Sequence variants of a minibinder against ribosomal protein uS17

The target was small ribosomal subunit protein uS17.

Target sequence: MAFKREIQGVVVKIAGEKTASVLVERKVVHPRYRKIVKRFKKYLIHDERNEVKVGDTVVAVECRPLSKRKSFRLKSVLATGVE

Starting binder sequence: SEEENRKIAARMDKILRGLKRLVEKLEAGIITAQILTNIMRRIAAFRALFKKYKGPESIRESLRNRFIDLLQRIANYDFEEDPEREDEEDEDDD

Predicted starting complex, target first:
Amino acid sequence: MAFKREIQGVVVKIAGEKTASVLVERKVVHPRYRKIVKRFKKYLIHDERNEVKVGDTVVAVECRPLSKRKSFRLKSVLATGVE
Amino acid sequence: SEEENRKIAARMDKILRGLKRLVEKLEAGIITAQILTNIMRRIAAFRALFKKYKGPESIRESLRNRFIDLLQRIANYDFEEDPEREDEEDEDDD
């Protein structure tokens, strides 16, 4: 089957019902100097059971688009936040 | 022990004060990978200590609310967050 992308990051906001905003750190190679640099991006993820909380570290996996901005869904919670 | 919990709370307070300063830099428009990396480090450090904290619930709740408020302030910043948005091949300082 096709390989699906996974992302990992910290939930910074509950953006709505079944929707969370996750801040993701990525390591990329600078095209000119070939140095590893860190880049950050926020993703909207689907949380069907409303189980994530602000501060959690989560893994999400790419899925069929659930809306224009939401094409990732919660896979697991790696670390609970401040509950 | 009560002494250990007081030390943990003091360390969490220090982490939150540092995190607040980093968030203020973001809100002032100073956005660098180093600032964001330091933010992520402080988030992780706070969570680890919060897990160990066994002190009074009122103090625990106060620390929790300060932390959550700071994370929500970070979330209000508009980084490039749209994975459907494709950038073209324009690099202007390479």

All structures and effects of sequence changes described here came from a computer model's predictions, not from measurements.

1. The double mutant p.Gln72Ile/p.Ala75Phe scored far below the starting design and was dropped. On binder helix 3, Gln72 had only grazed target Val12, while Ala75 sat against target Val12 and Lys13 and hydrogen-bonded through its backbone to Lys42. The mutant could not be placed reliably. Phenylalanine may have been too bulky, but neither replacement was tested alone.

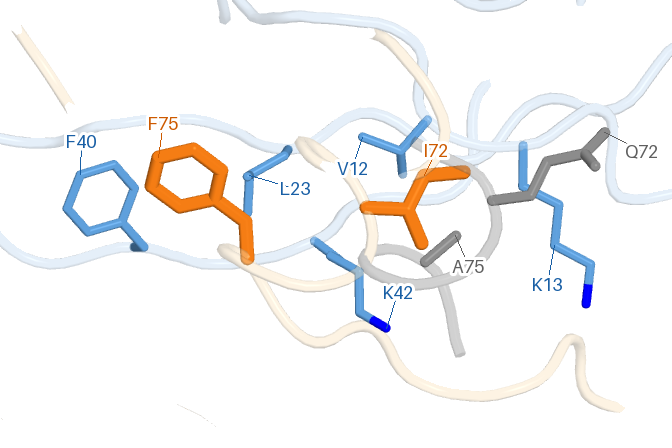
Replacements p.Gln72Ile/p.Ala75Phe overlaid on the earlier pose, with old side chains gray, new ones orange, and target Val12, Lys13 and Lys42 blue. Only one of the repeated predictions is pictured each time, with dashes for its possible hydrogen bonds; the text counts only contacts that most of the models share.

2. With p.Phe50His/p.Asp82Glu, predicted affinity was lower, so the start remained the working design. Binder Phe50 had rested on target Val82, whereas binder Asp82 had no stable partner. The mutant's binding mode was uncertain. A polar histidine plausibly suited the valine less well, though the two effects could not be separated.

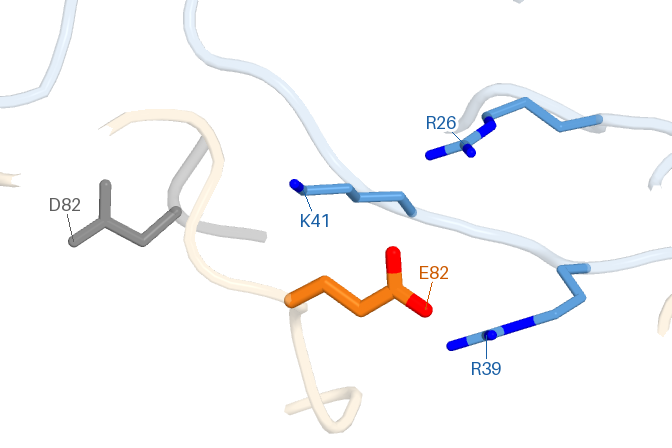
Replacement p.Asp82Glu overlaid on the earlier pose, near target Arg26, Arg39 and Lys41.

3. The p.Glu84Gln mutant scored about level with the working design and was not kept. Neither side chain at this binder loop position held a lasting contact with the target, so removing the charge apparently mattered little.

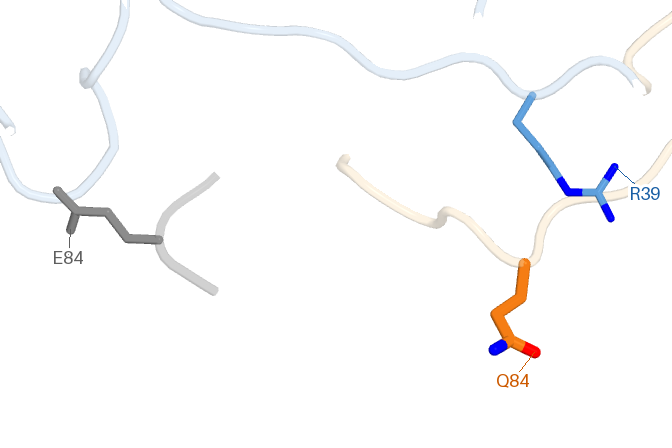
Replacement p.Glu84Gln near target Arg39, with the old binder overlaid on the new pose.

4. The p.Arg47Lys mutant was predicted to bind more tightly and became the working design. On binder helix 2, lysine preserved the hydrogen bonds to target Thr57 and the Gly55 backbone, but lacked arginine's packing against Gly81. Binder Ile68 also reached target Val54, while binder Met40 left target Val10. The slimmer cation may have let the helices settle differently.

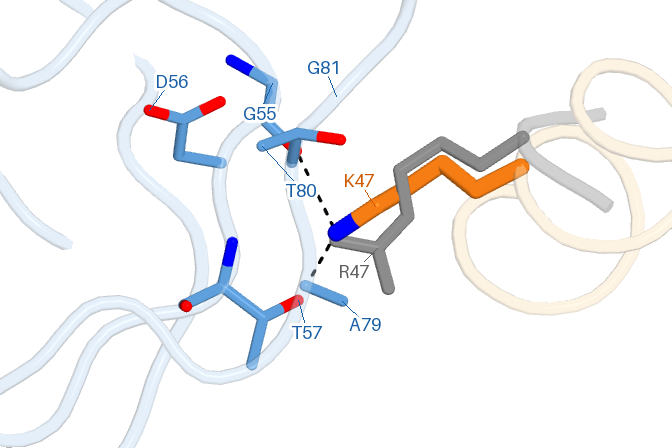
Replacement p.Arg47Lys beside target Gly55, Thr57 and Gly81.

5. Predicted affinity was far lower for p.Ile43Leu, which was discarded. Ile43, on binder helix 2, had leaned on Val10 in a target strand, and with leucine the model found no convincing arrangement. Since both side chains are hydrophobic and equal in size, isoleucine's beta-branched shape was probably what mattered.

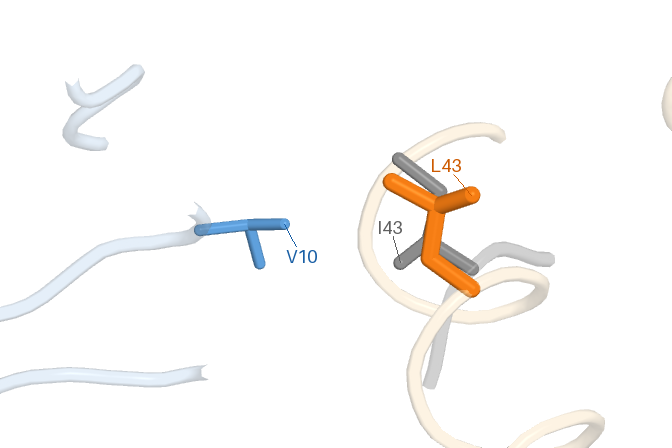
Replacement p.Ile43Leu beside target Val10.

6. Replacement p.Arg60Lys was computed to be roughly neutral and was not carried forward. Arg60, on binder helix 3, had hydrogen-bonded to the backbone of target Glu83. Lysine lost that bond, while binder Asp82 came against target Arg39. The bond to the target's last residue therefore seemed dispensable.

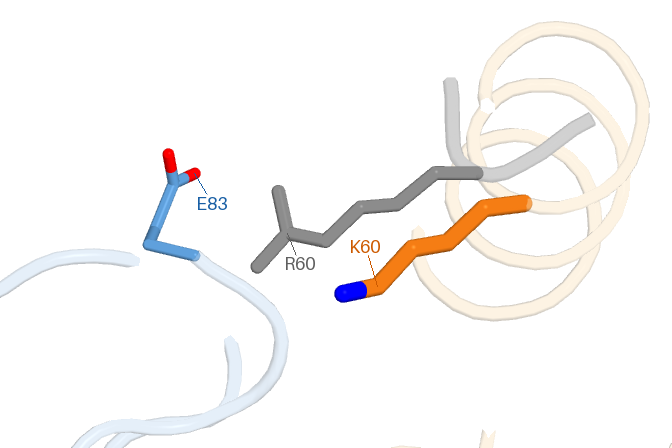
Replacement p.Arg60Lys near target Glu83.

7. Predicted affinity was higher with p.Asp82Val, which joined the working design. Aspartate had made no persistent contact, but valine formed a backbone-to-backbone hydrogen bond with target Phe40. Binder Ala33, Glu81 and Glu84 gained packing against target Phe40, Arg39 and Val37, respectively. Valine favors an extended backbone, which may have aligned this binder loop with the target strand.

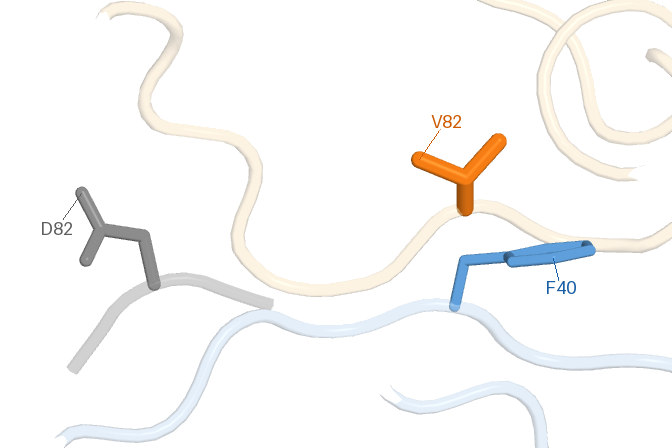
Replacement p.Asp82Val beside target Phe40, with the old binder overlaid on the new pose.

8. The p.Glu81Tyr mutant was predicted to bind more weakly and was set aside. Tyrosine still lay against target Arg39 but could not reproduce glutamate's salt bridge to it. Binder Ala33 and Val82 also lost target Phe40, and binder Glu84 lost target Val37, suggesting that the charge had helped anchor the loop.

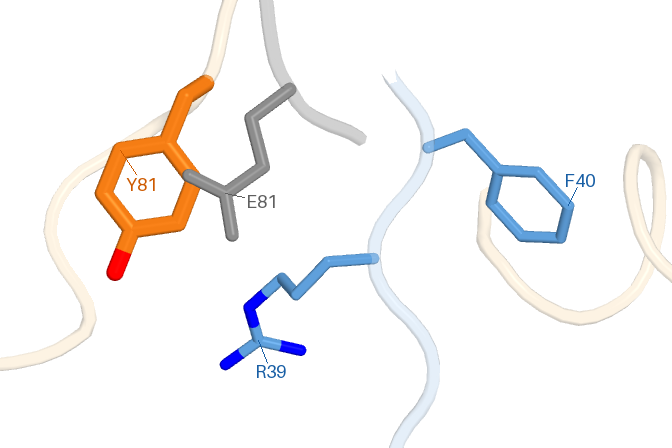
Replacement p.Glu81Tyr beside target Arg39 and Phe40.

9. With p.Asp94Glu, predicted affinity was essentially unchanged, and the working design stood. The binder's last residue had no regular target partner in either form, so a longer acid presumably had nothing to reach.

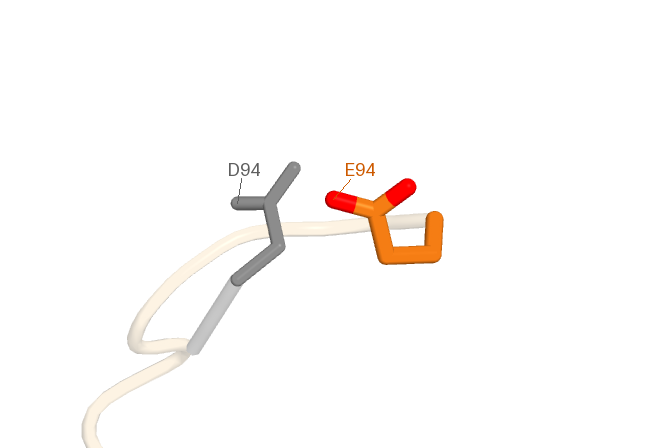
Replacement p.Asp94Glu, with the old binder overlaid on the new pose and no target residue nearby.

10. The pair p.Asn76Tyr/p.Glu91Gln scored about the same as the working design and was not adopted. Binder Asn76 had brushed target Lys13 and Lys42, and tyrosine merely brushed Lys42, so the ring added no real packing. Position 91, in the binder's tail, remained unengaged.

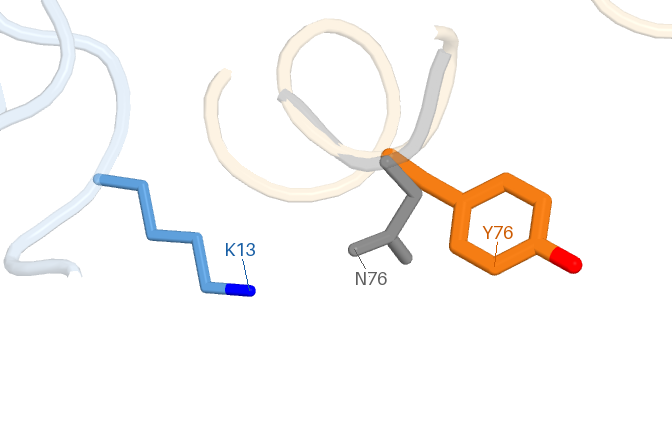
Replacement p.Asn76Tyr near target Lys13.

11. By the model, p.Phe46Met was less likely to bind, so phenylalanine stayed. Its ring, on binder helix 2, had pressed against target Val82, a contact that methionine did not maintain. A flexible hydrophobic chain was apparently a poor substitute for a broad, rigid face.

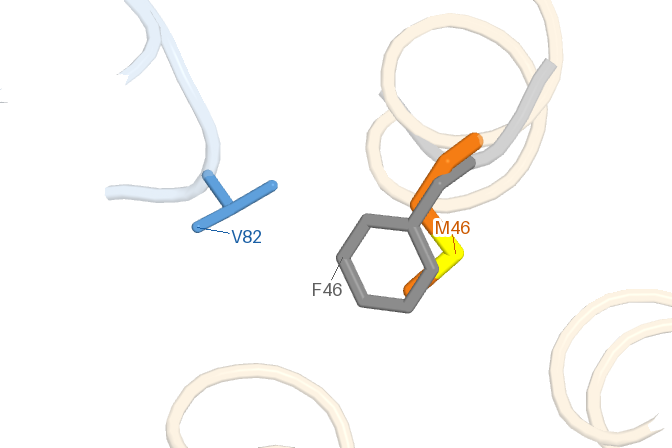
Replacement p.Phe46Met near target Val82.

12. The binder replacement p.Val82Glu was computed to be unfavorable and was rejected. The backbone bond to target Phe40 disappeared, along with the packing by binder Ala33, Glu81 and Glu84 that had arrived with valine. Binder Arg41 also came near the similarly charged target Lys38. Neither acid tried here engaged the strand, consistent with valine shaping the loop.

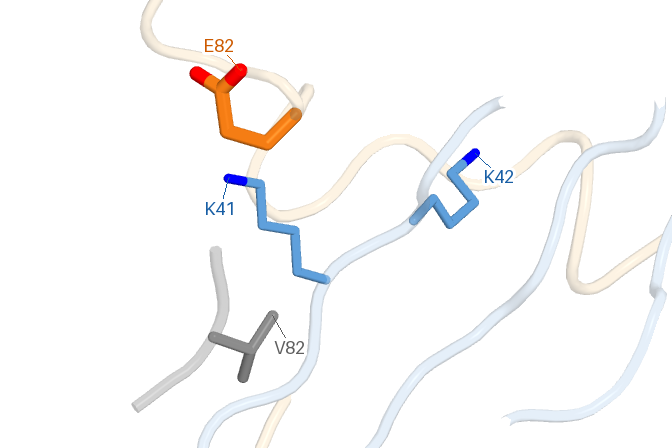
Replacement p.Val82Glu near target Lys41 and Lys42, with the old binder overlaid on the new pose.

13. The p.Lys47Leu mutant scored below the working design and was dropped. Leucine touched target Gly81 but had no side-chain donor for Thr57 or the Gly55 backbone, and binder Ala33 lost target Phe40. Nonpolar contact did not seem to compensate for the missing hydrogen bonds.

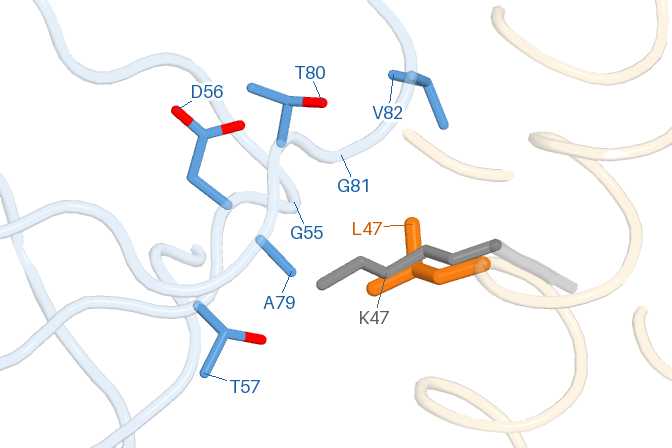
Replacement p.Lys47Leu among target Gly55, Thr57 and Gly81.

14. The combination p.Phe46Tyr/p.Lys47His was predicted to bind far more weakly and was not kept. Histidine retained the bonds to target Gly55 and Thr57 and added packing against Ala79 and Thr80. Tyrosine, however, only skimmed target Gly81, and binder positions 46, 50 and 67 all lost target Val82. New contacts, from binder Thr37 to target Glu25 and from binder Phe67 and Leu71 to target Gly55, apparently could not offset the disrupted aromatic cluster. Neither replacement could be blamed individually.

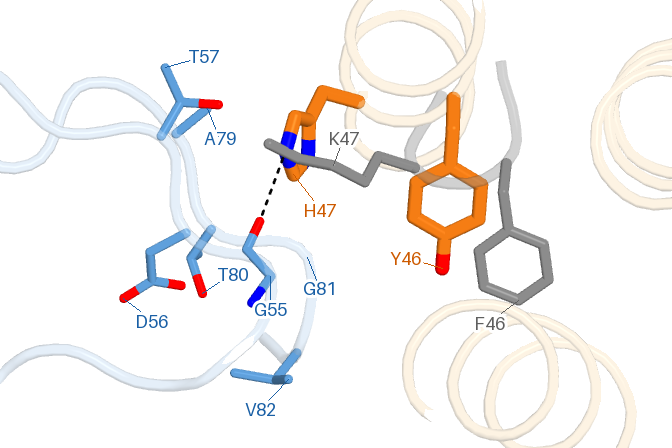
Replacements p.Phe46Tyr/p.Lys47His among target Gly55, Thr57, Ala79, Thr80, Gly81 and Val82.

15. For p.Gln72Asn/p.Tyr77Val, predicted affinity was far higher, and both replacements entered the working design. Binder Gln72 had made only glancing contact with target Val12 and Val54, whereas Asn72 formed a backbone-to-backbone hydrogen bond with Val12. Binder Val77 kept tyrosine's backbone bond to target Lys42, and binder Ile74 added its own. Smaller side chains may have let the end of helix 3 sit closer, though their separate contributions were unknown.

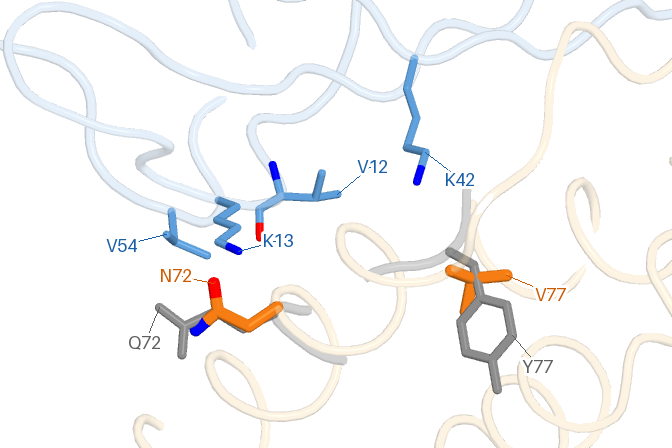
Replacements p.Gln72Asn/p.Tyr77Val near target Val12, Lys13, Lys42 and Val54.

16. Replacement p.Glu84Asp left predicted affinity about where it was, and glutamate stayed. Aspartate kept the packing against target Val37 and the backbone pairing with Lys38, while losing the other contacts to that lysine. Side-chain length seemed unimportant here.

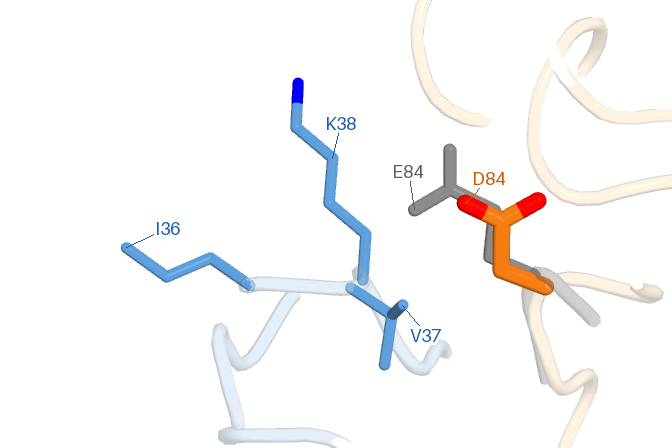
Replacement p.Glu84Asp beside target Ile36, Val37 and Lys38.

17. By the model, p.Asn76Asp/p.Glu91Asp was about as likely to bind as the working design, which was retained. Binder position 76 exchanged a hydrogen bond to target Lys13 for a salt bridge, and position 91 still had no partner. The cost of stripping water from the charges may have canceled any gain.

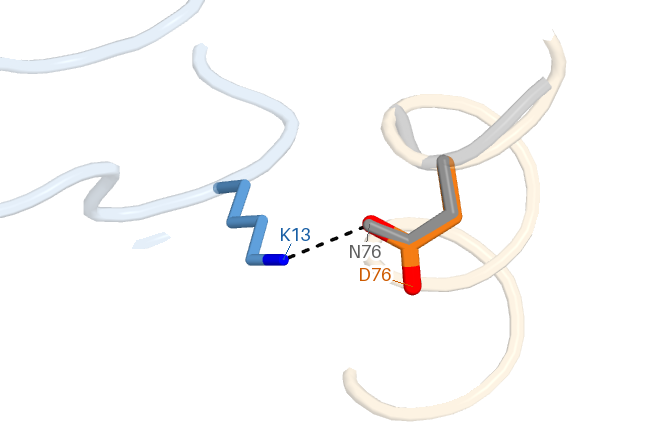
Replacement p.Asn76Asp beside target Lys13.

18. The p.Asp92Glu mutant scored on a par with the working design and was not adopted. Neither acid engaged the target consistently, as at the other positions tested at the end of the binder's tail.

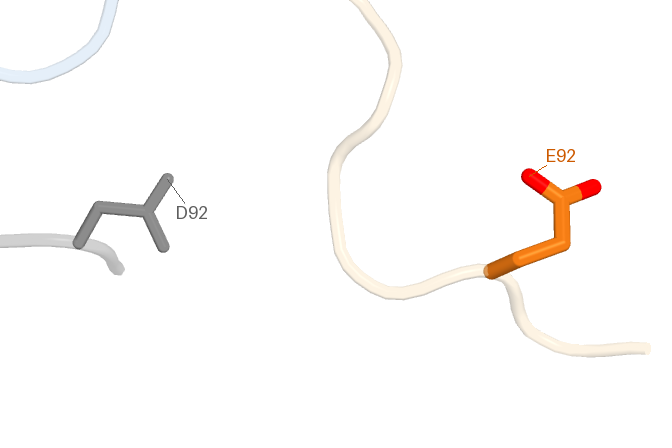
Replacement p.Asp92Glu, with the old binder overlaid on the new pose and no target residue in range.

The best design overall carried p.Arg47Lys/p.Gln72Asn/p.Tyr77Val/p.Asp82Val. It scored far above the start, and its interface was predicted with confidence.

Final binder sequence: SEEENRKIAARMDKILRGLKRLVEKLEAGIITAQILTNIMRRIAAFKALFKKYKGPESIRESLRNRFIDLLNRIANVDFEEVPEREDEEDEDDD

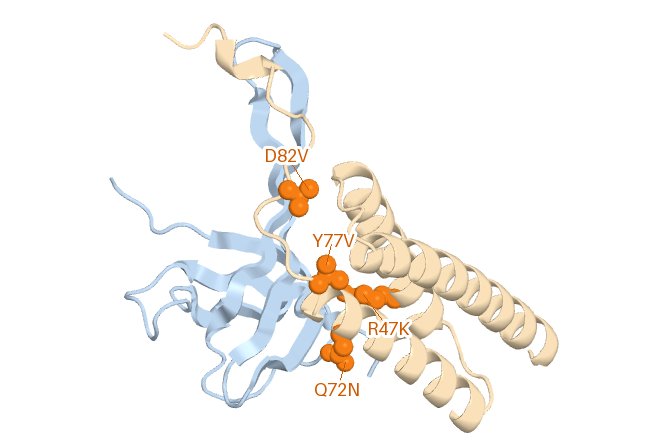
The whole final complex, with the target pale blue, the binder pale orange, and side chains that differ from the start as orange spheres.

Taken together, the predictions favored closely fitted hydrophobic groups around the target's valines. Binder Phe46, Phe50, Phe67 and Ile68 gathered around target Val82, binder Ile43 met target Val10, and binder Leu71 and the small Ala75 covered target Val12. At binder position 47, lysine was the preferred hydrogen-bond donor to target Gly55 and Thr57.

The predictions also favored backbone hydrogen bonds with the target's strands. These came with binder Asn72 and Val77 together near target Val12 and Lys42, and with binder Val82 beside target Phe40, supported by an acidic binder residue 81 facing basic target side chains. By the model, the binder choices to avoid were leucine at 43 or 47, methionine at 46, tyrosine at 81 and an acid at 82, along with the pairs Ile72/Phe75, His50/Glu82 and Tyr46/His47. The replacements tried at 60, 76, 84, 91, 92 and 94 made little difference to predicted binding.